# Side-chain choices in a minibinder against RsmD

The starting design is a 66-residue minibinder that lays two helices and their connecting loop against a helix and neighbouring strand of its target, the 16S rRNA (guanine(966)-N(2))-methyltransferase RsmD from Verrucomicrobiota.

Target sequence: MRISGGKARGIPLRSRKAQGLRPATEANRERLFSSIGDQVLQTRILDLFAGTGSYGLEGLSRGASHATFVEKNRKVSQVLCENIAGVLKSACLPTSAAKVIVRDVLNLLKSVPANPFDLIFLDPPYFELNDLKGQLFDRLLKNKFVHSDSLLIHECPAGESESPEGWQLVRTLGKAGKGSPIFHLFQKSN

Starting binder sequence: HMTRAEQIDDRIEFLIMQIGVRYQMLADEPFDPGSEDDVDDVQEWTETIIKLIEELIALIEERRNL

On binder helix 1, F14, M17, V21 and M25 cover a largely nonpolar target strip that includes C81, A85, L88 and V102. On helix 2, acidic residues pair with target R74 and K75. Below, residues numbered 74 or higher belong to the target, and the rest to the binder.

All structures and effects on binding are computed, not measured. Each trial is compared with the baseline, the best design up to that point.

## Trial 1: M17R + R22N

What happens with arginine at 17 and asparagine at 22, both in helix 1?

Prediction: The effect is strongly negative. In the baseline, M17 rests against target A85, L88 and T95, while R22 hydrogen-bonds to Q78 and touches C81. The variant cannot be placed reliably, so its contacts are unknown, and this trial alone cannot separate the mutations.

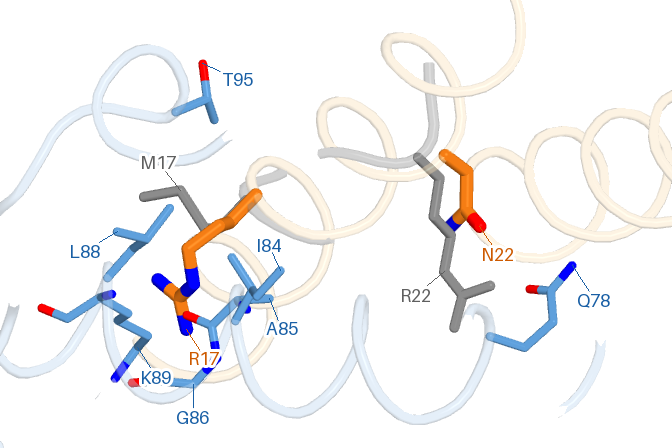
M17R + R22N overlaid on the earlier pose near target Q78, A85 and L88, with old side chains gray, new ones orange and target residues blue. In every panel, a dashed line is a polar contact in that particular model; the text counts only contacts that most of the models share.

## Trial 2: M17R

How does M17R fare alone?

Prediction: Its effect is negative, though milder than the pair's, suggesting that R22N adds harm there. The binding pose is again uncertain. Arginine plausibly suffers from bringing a charge to the nonpolar patch that methionine covers at target A85 and L88.

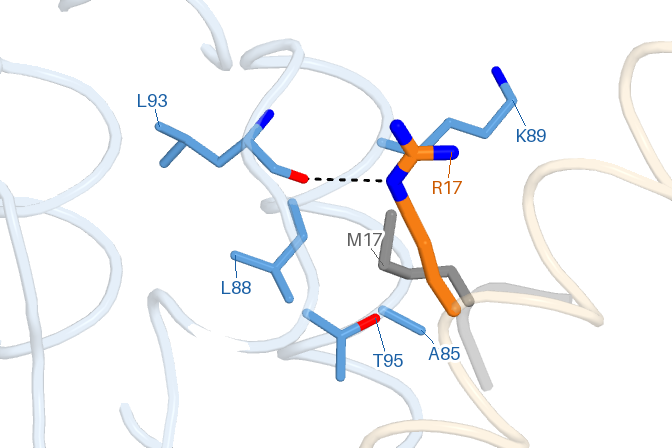
M17R beside target A85, L88 and T95.

## Trial 3: M17F

What does phenylalanine do at the same position?

Prediction: A large negative effect follows, with no dependable pose. Being hydrophobic is apparently not enough: a rigid ring may not follow target A85, L88 and T95 as flexible methionine does.

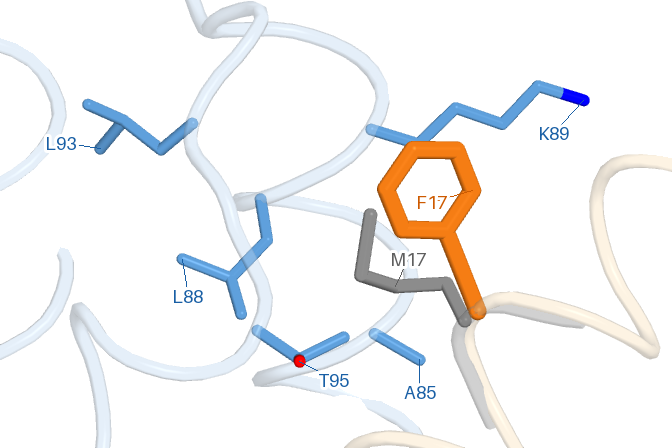
M17F with target A85, L88 and T95.

## Trial 4: E44R

What comes of reversing a charge in helix 2?

Prediction: The result is strongly negative. Binder E44 forms a salt bridge with target K75. Where arginine sits is unclear, but it cannot keep that pairing and may be repelled by K75 and R74.

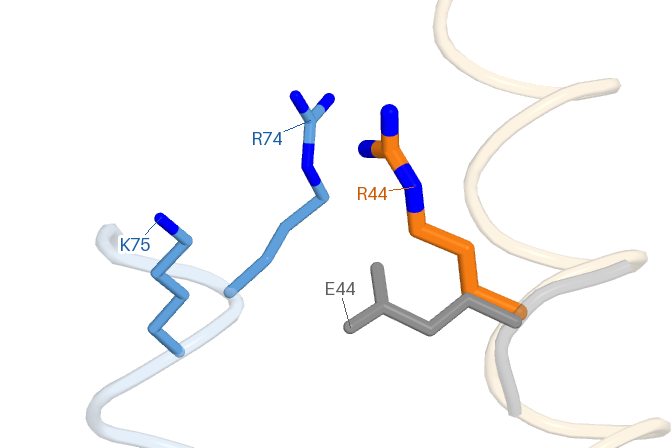
E44R near target R74 and K75.

## Trial 5: R22S

How does a small serine compare with arginine at 22?

Prediction: The effect is positive, and R22S enters the baseline. Arginine's hydrogen bonds to target Q78 disappear, and serine only grazes C81. Elsewhere, binder F14 trades target K89 for E82, V21 reaches T95, and E29 meets I101. Removing a long, charged side chain may let its neighbours settle better.

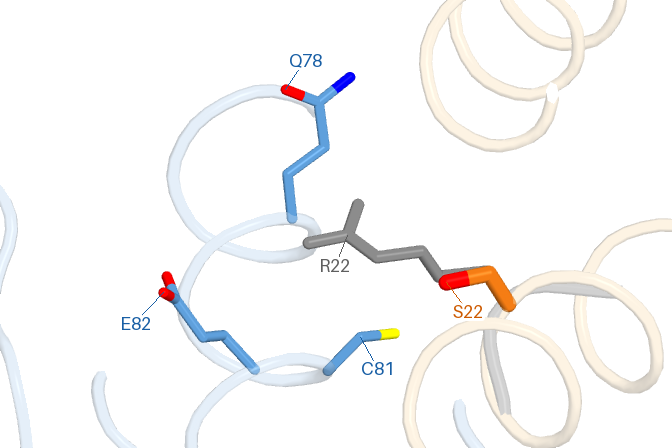
R22S beside target Q78, C81 and E82.

## Trial 6: M17R

With S22 in place, what does arginine do at 17?

Prediction: The effect is strongly negative. No trustworthy pose emerges to replace methionine's fit against target A85, L88 and T95, again consistent with charge being unwelcome there.

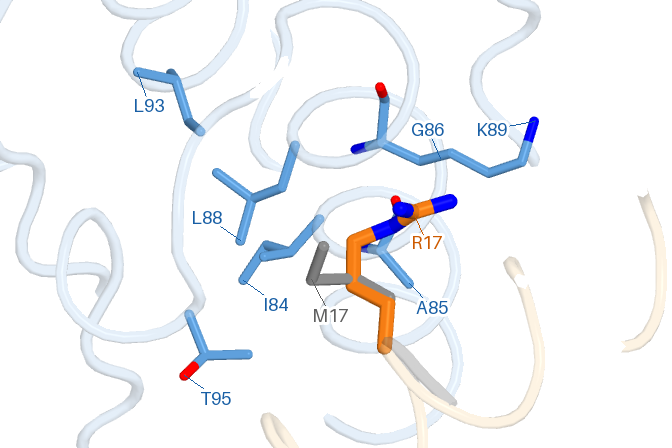
M17R overlaid on the earlier pose near target A85, L88 and T95.

## Trial 7: M17V + E44Y

What if valine in helix 1 accompanies tyrosine in helix 2?

Prediction: Together they have a large negative effect. The shorter V17 keeps target A85 and L88 but misses T95. Y44 lies against R74 and hydrogen-bonds to Q78, giving up the K75 salt bridge. Binder M25 also loses target V102, and W45 loses Q78. Either mutation, or both, could be responsible.

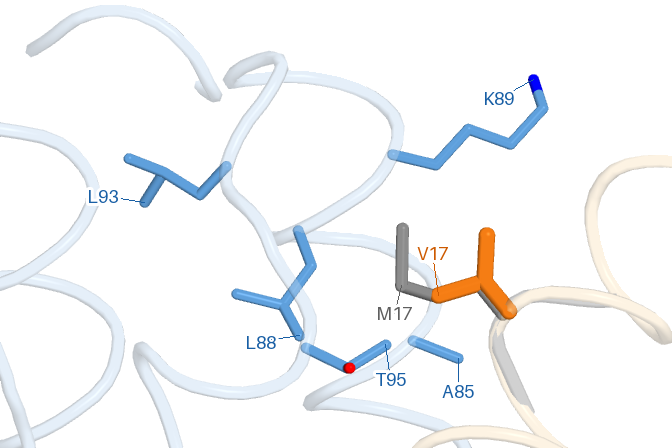
M17V with target A85, L88 and T95.

## Trial 8: Q18L + D41T

How do leucine at 18 and threonine at 41 perform together?

Prediction: The effect is strongly positive, and both are carried forward. In helix 1, L18 retains glutamine's contacts with target E82 and A85 and adds C81, plausibly extending the hydrophobic face. In helix 2, T41 replaces a salt bridge to R74 with a hydrogen bond. Neither is tested alone, so the credit belongs to the pair.

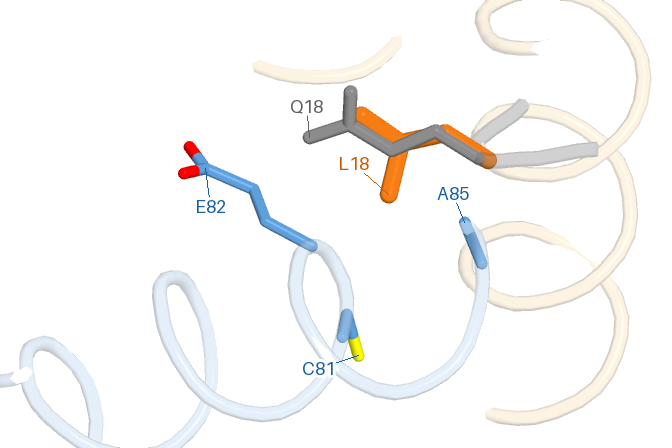
Q18L beside target C81, E82 and A85.

## Trial 9: D37Q

What follows from removing the charge at 37 in helix 2?

Prediction: The effect is about neutral, and the baseline stays. D37 forms a salt bridge with target R74 in this baseline, whereas glutamine hardly reaches it. A new hydrogen bond from binder E44 to target Q78 may compensate.

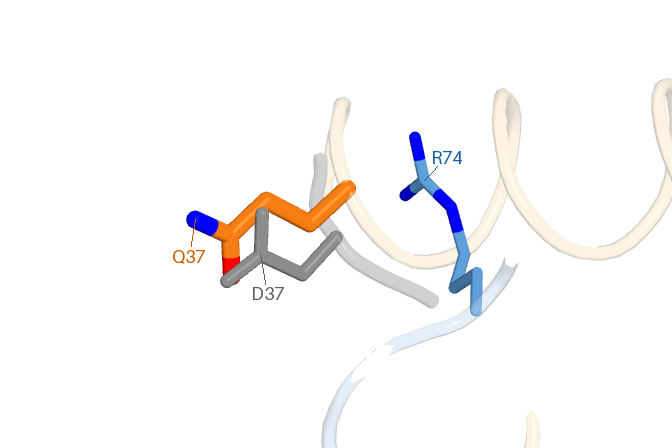
D37Q near target R74.

## Trial 10: D9E + G20M

What do two larger residues in helix 1 change?

Prediction: They make little difference and are not kept. Position 9 has no lasting target contact with either acid. M20 leans on target T95, which glycine only brushes, so an added contact need not bring a gain.

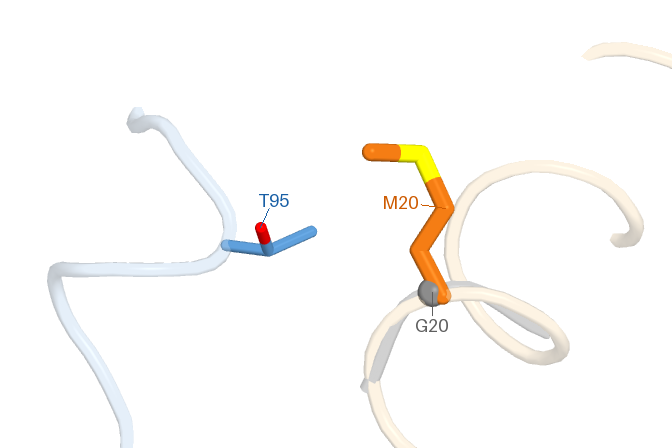
G20M next to target T95.

## Trial 11: L18Y

How does tyrosine compare with leucine at 18?

Prediction: The effect is negative. Y18 still covers target C81, E82 and A85, and adds a hydrogen bond to the Q78 backbone. These contacts do not explain the decline.

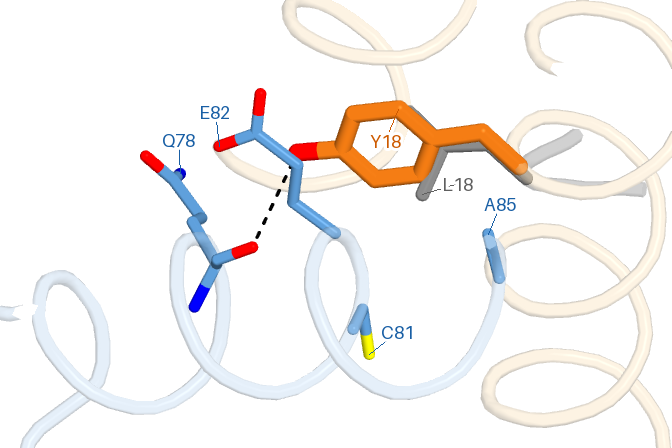
L18Y with target Q78, C81, E82 and A85.

## Trial 12: L18E

And what about glutamate there?

Prediction: This too has a negative effect. E18 touches target E82 and A85 but loses C81, and its charge sits close to that of E82. Repulsion and poorer nonpolar packing probably outweigh a new contact between binder W45 and target V102.

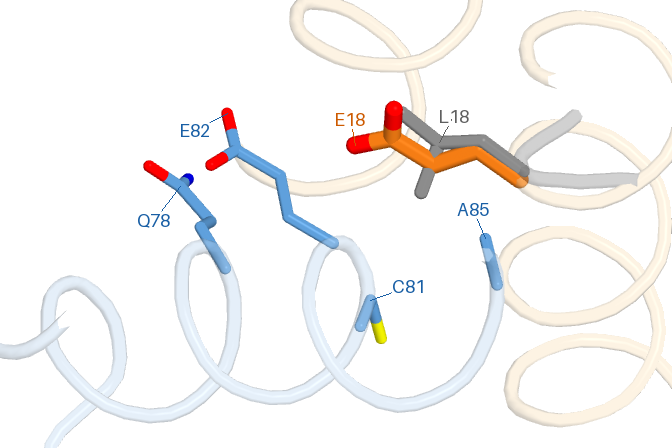
L18E beside target C81, E82 and A85.

## Trial 13: M17Y

What does tyrosine bring to position 17?

Prediction: The outcome is strongly negative. Y17 keeps target A85 and L88, meets K89 and hydrogen-bonds to the L93 backbone, but leaves T95. As with phenylalanine, a ring may be the wrong shape for this patch.

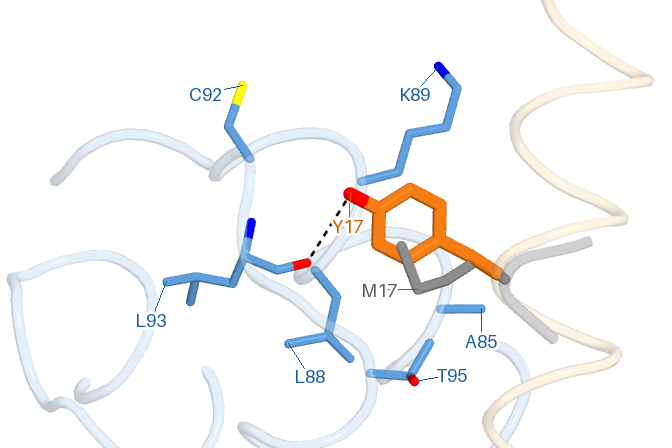
M17Y among target A85, L88, K89, L93 and T95.

## Trial 14: E29F

What happens when a loop glutamate becomes phenylalanine?

Prediction: The effect is positive, so E29F joins the baseline. E29 touches target I101 and pairs with R103, while F29 lies against R74 and V102. Binder Q24 gains contact with K99 and a hydrogen bond to the V100 backbone, although other contacts, including V21 with T95, lapse. A ring can cover valine and stack with arginine, which may repay the lost salt bridge.

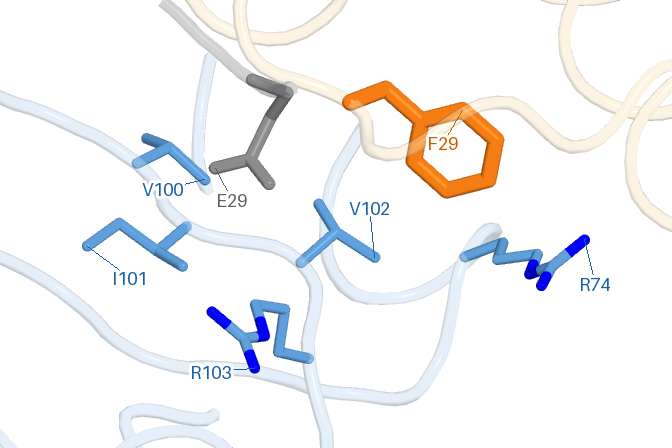
E29F near target R74, I101, V102 and R103.

## Trial 15: F29L + E47D

How does leucine in the loop fare alongside aspartate in helix 2?

Prediction: The combined effect is negative. L29 loses target R74 and scarcely reaches V102, and binder Q24 lets go of the strand. Position 47 makes no stable target contact either way, so the loop mutation is the likelier cause, though it is not isolated.

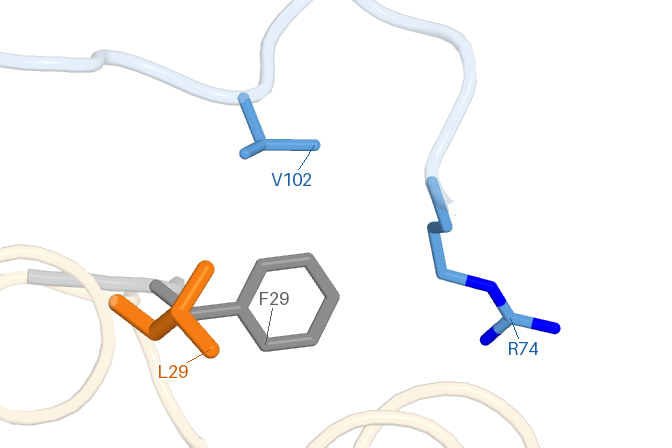
F29L with target R74 and V102.

## Trial 16: L18Y

What does tyrosine do at 18 once F29 is present?

Prediction: The effect is roughly neutral, and L18 stays. Both side chains cover target C81, E82 and A85, while binder P30 loses R103 in the variant. The contrast with trial 11 suggests that tyrosine's cost depends on the surrounding design.

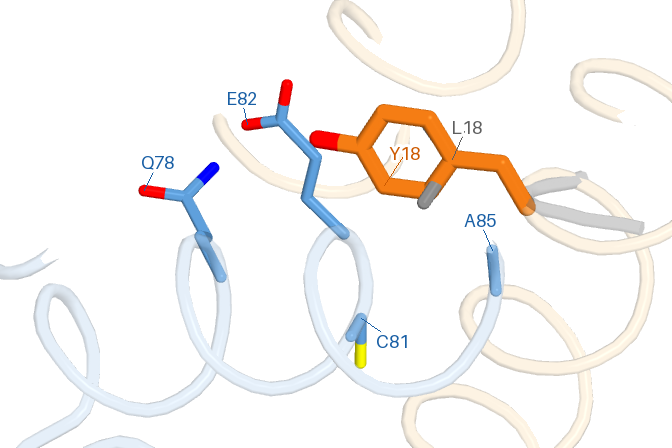
L18Y beside target C81, E82 and A85.

## Trial 17: M25R + F29E

What results from arginine at 25 in helix 1 and a return to glutamate at 29?

Prediction: The effect is large and negative. R25 keeps target V100 and V102 and hydrogen-bonds to S77, but loses C81. E29 bonds to the V102 backbone and leaves R74. Binder D38 and E44 also lose their salt bridges to R74 and K75. Undoing E29F probably contributes, and a charge in the nonpolar strip may add to the cost.

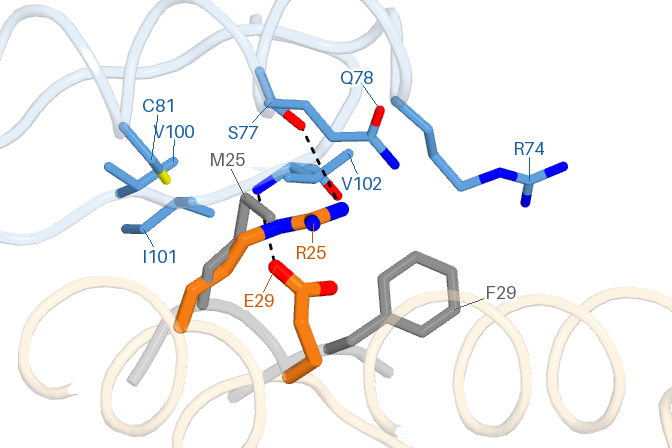
M25R + F29E with target R74, S77, C81, V100 and V102.

## The final design

The highest-ranked variant carries Q18L + R22S + E29F + D41T, with a strongly positive predicted effect relative to the start.

Final binder sequence: HMTRAEQIDDRIEFLIMLIGVSYQMLADFPFDPGSEDDVDTVQEWTETIIKLIEELIALIEERRNL

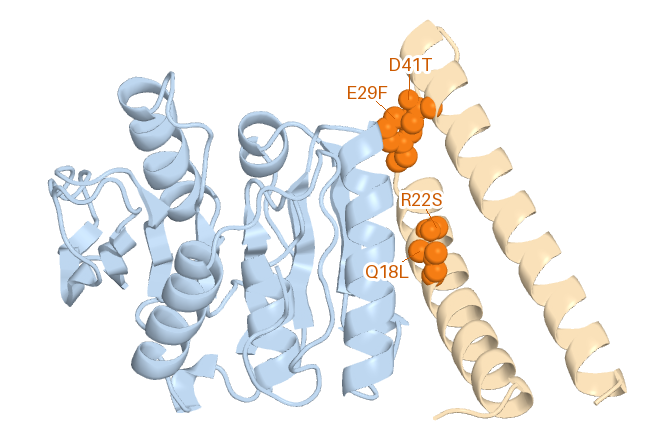
The whole final complex, with the target pale blue, the binder pale orange and side chains that differ from the start as orange spheres.

## What this target wants

The predictions favor a hydrophobic helix face, made of binder F14, M17, L18, V21 and M25, over target C81, I84, A85, L88 and the strand valines. Methionine outranks every replacement tried at 17. Leucine suits 18, where tyrosine at best matches it, and small serine is preferred to arginine at 22. In the loop, they favor phenylalanine at 29 against target R74 and V102.

Around target R74 and K75, the favored partners are acidic or polar: D38, T41 and E44, with W45 packed alongside. The charge at 37 appears dispensable. The predictions argue against arginine or rings at 17, an acid at 18, a positive charge at 44 and, less certainly, arginine at 25.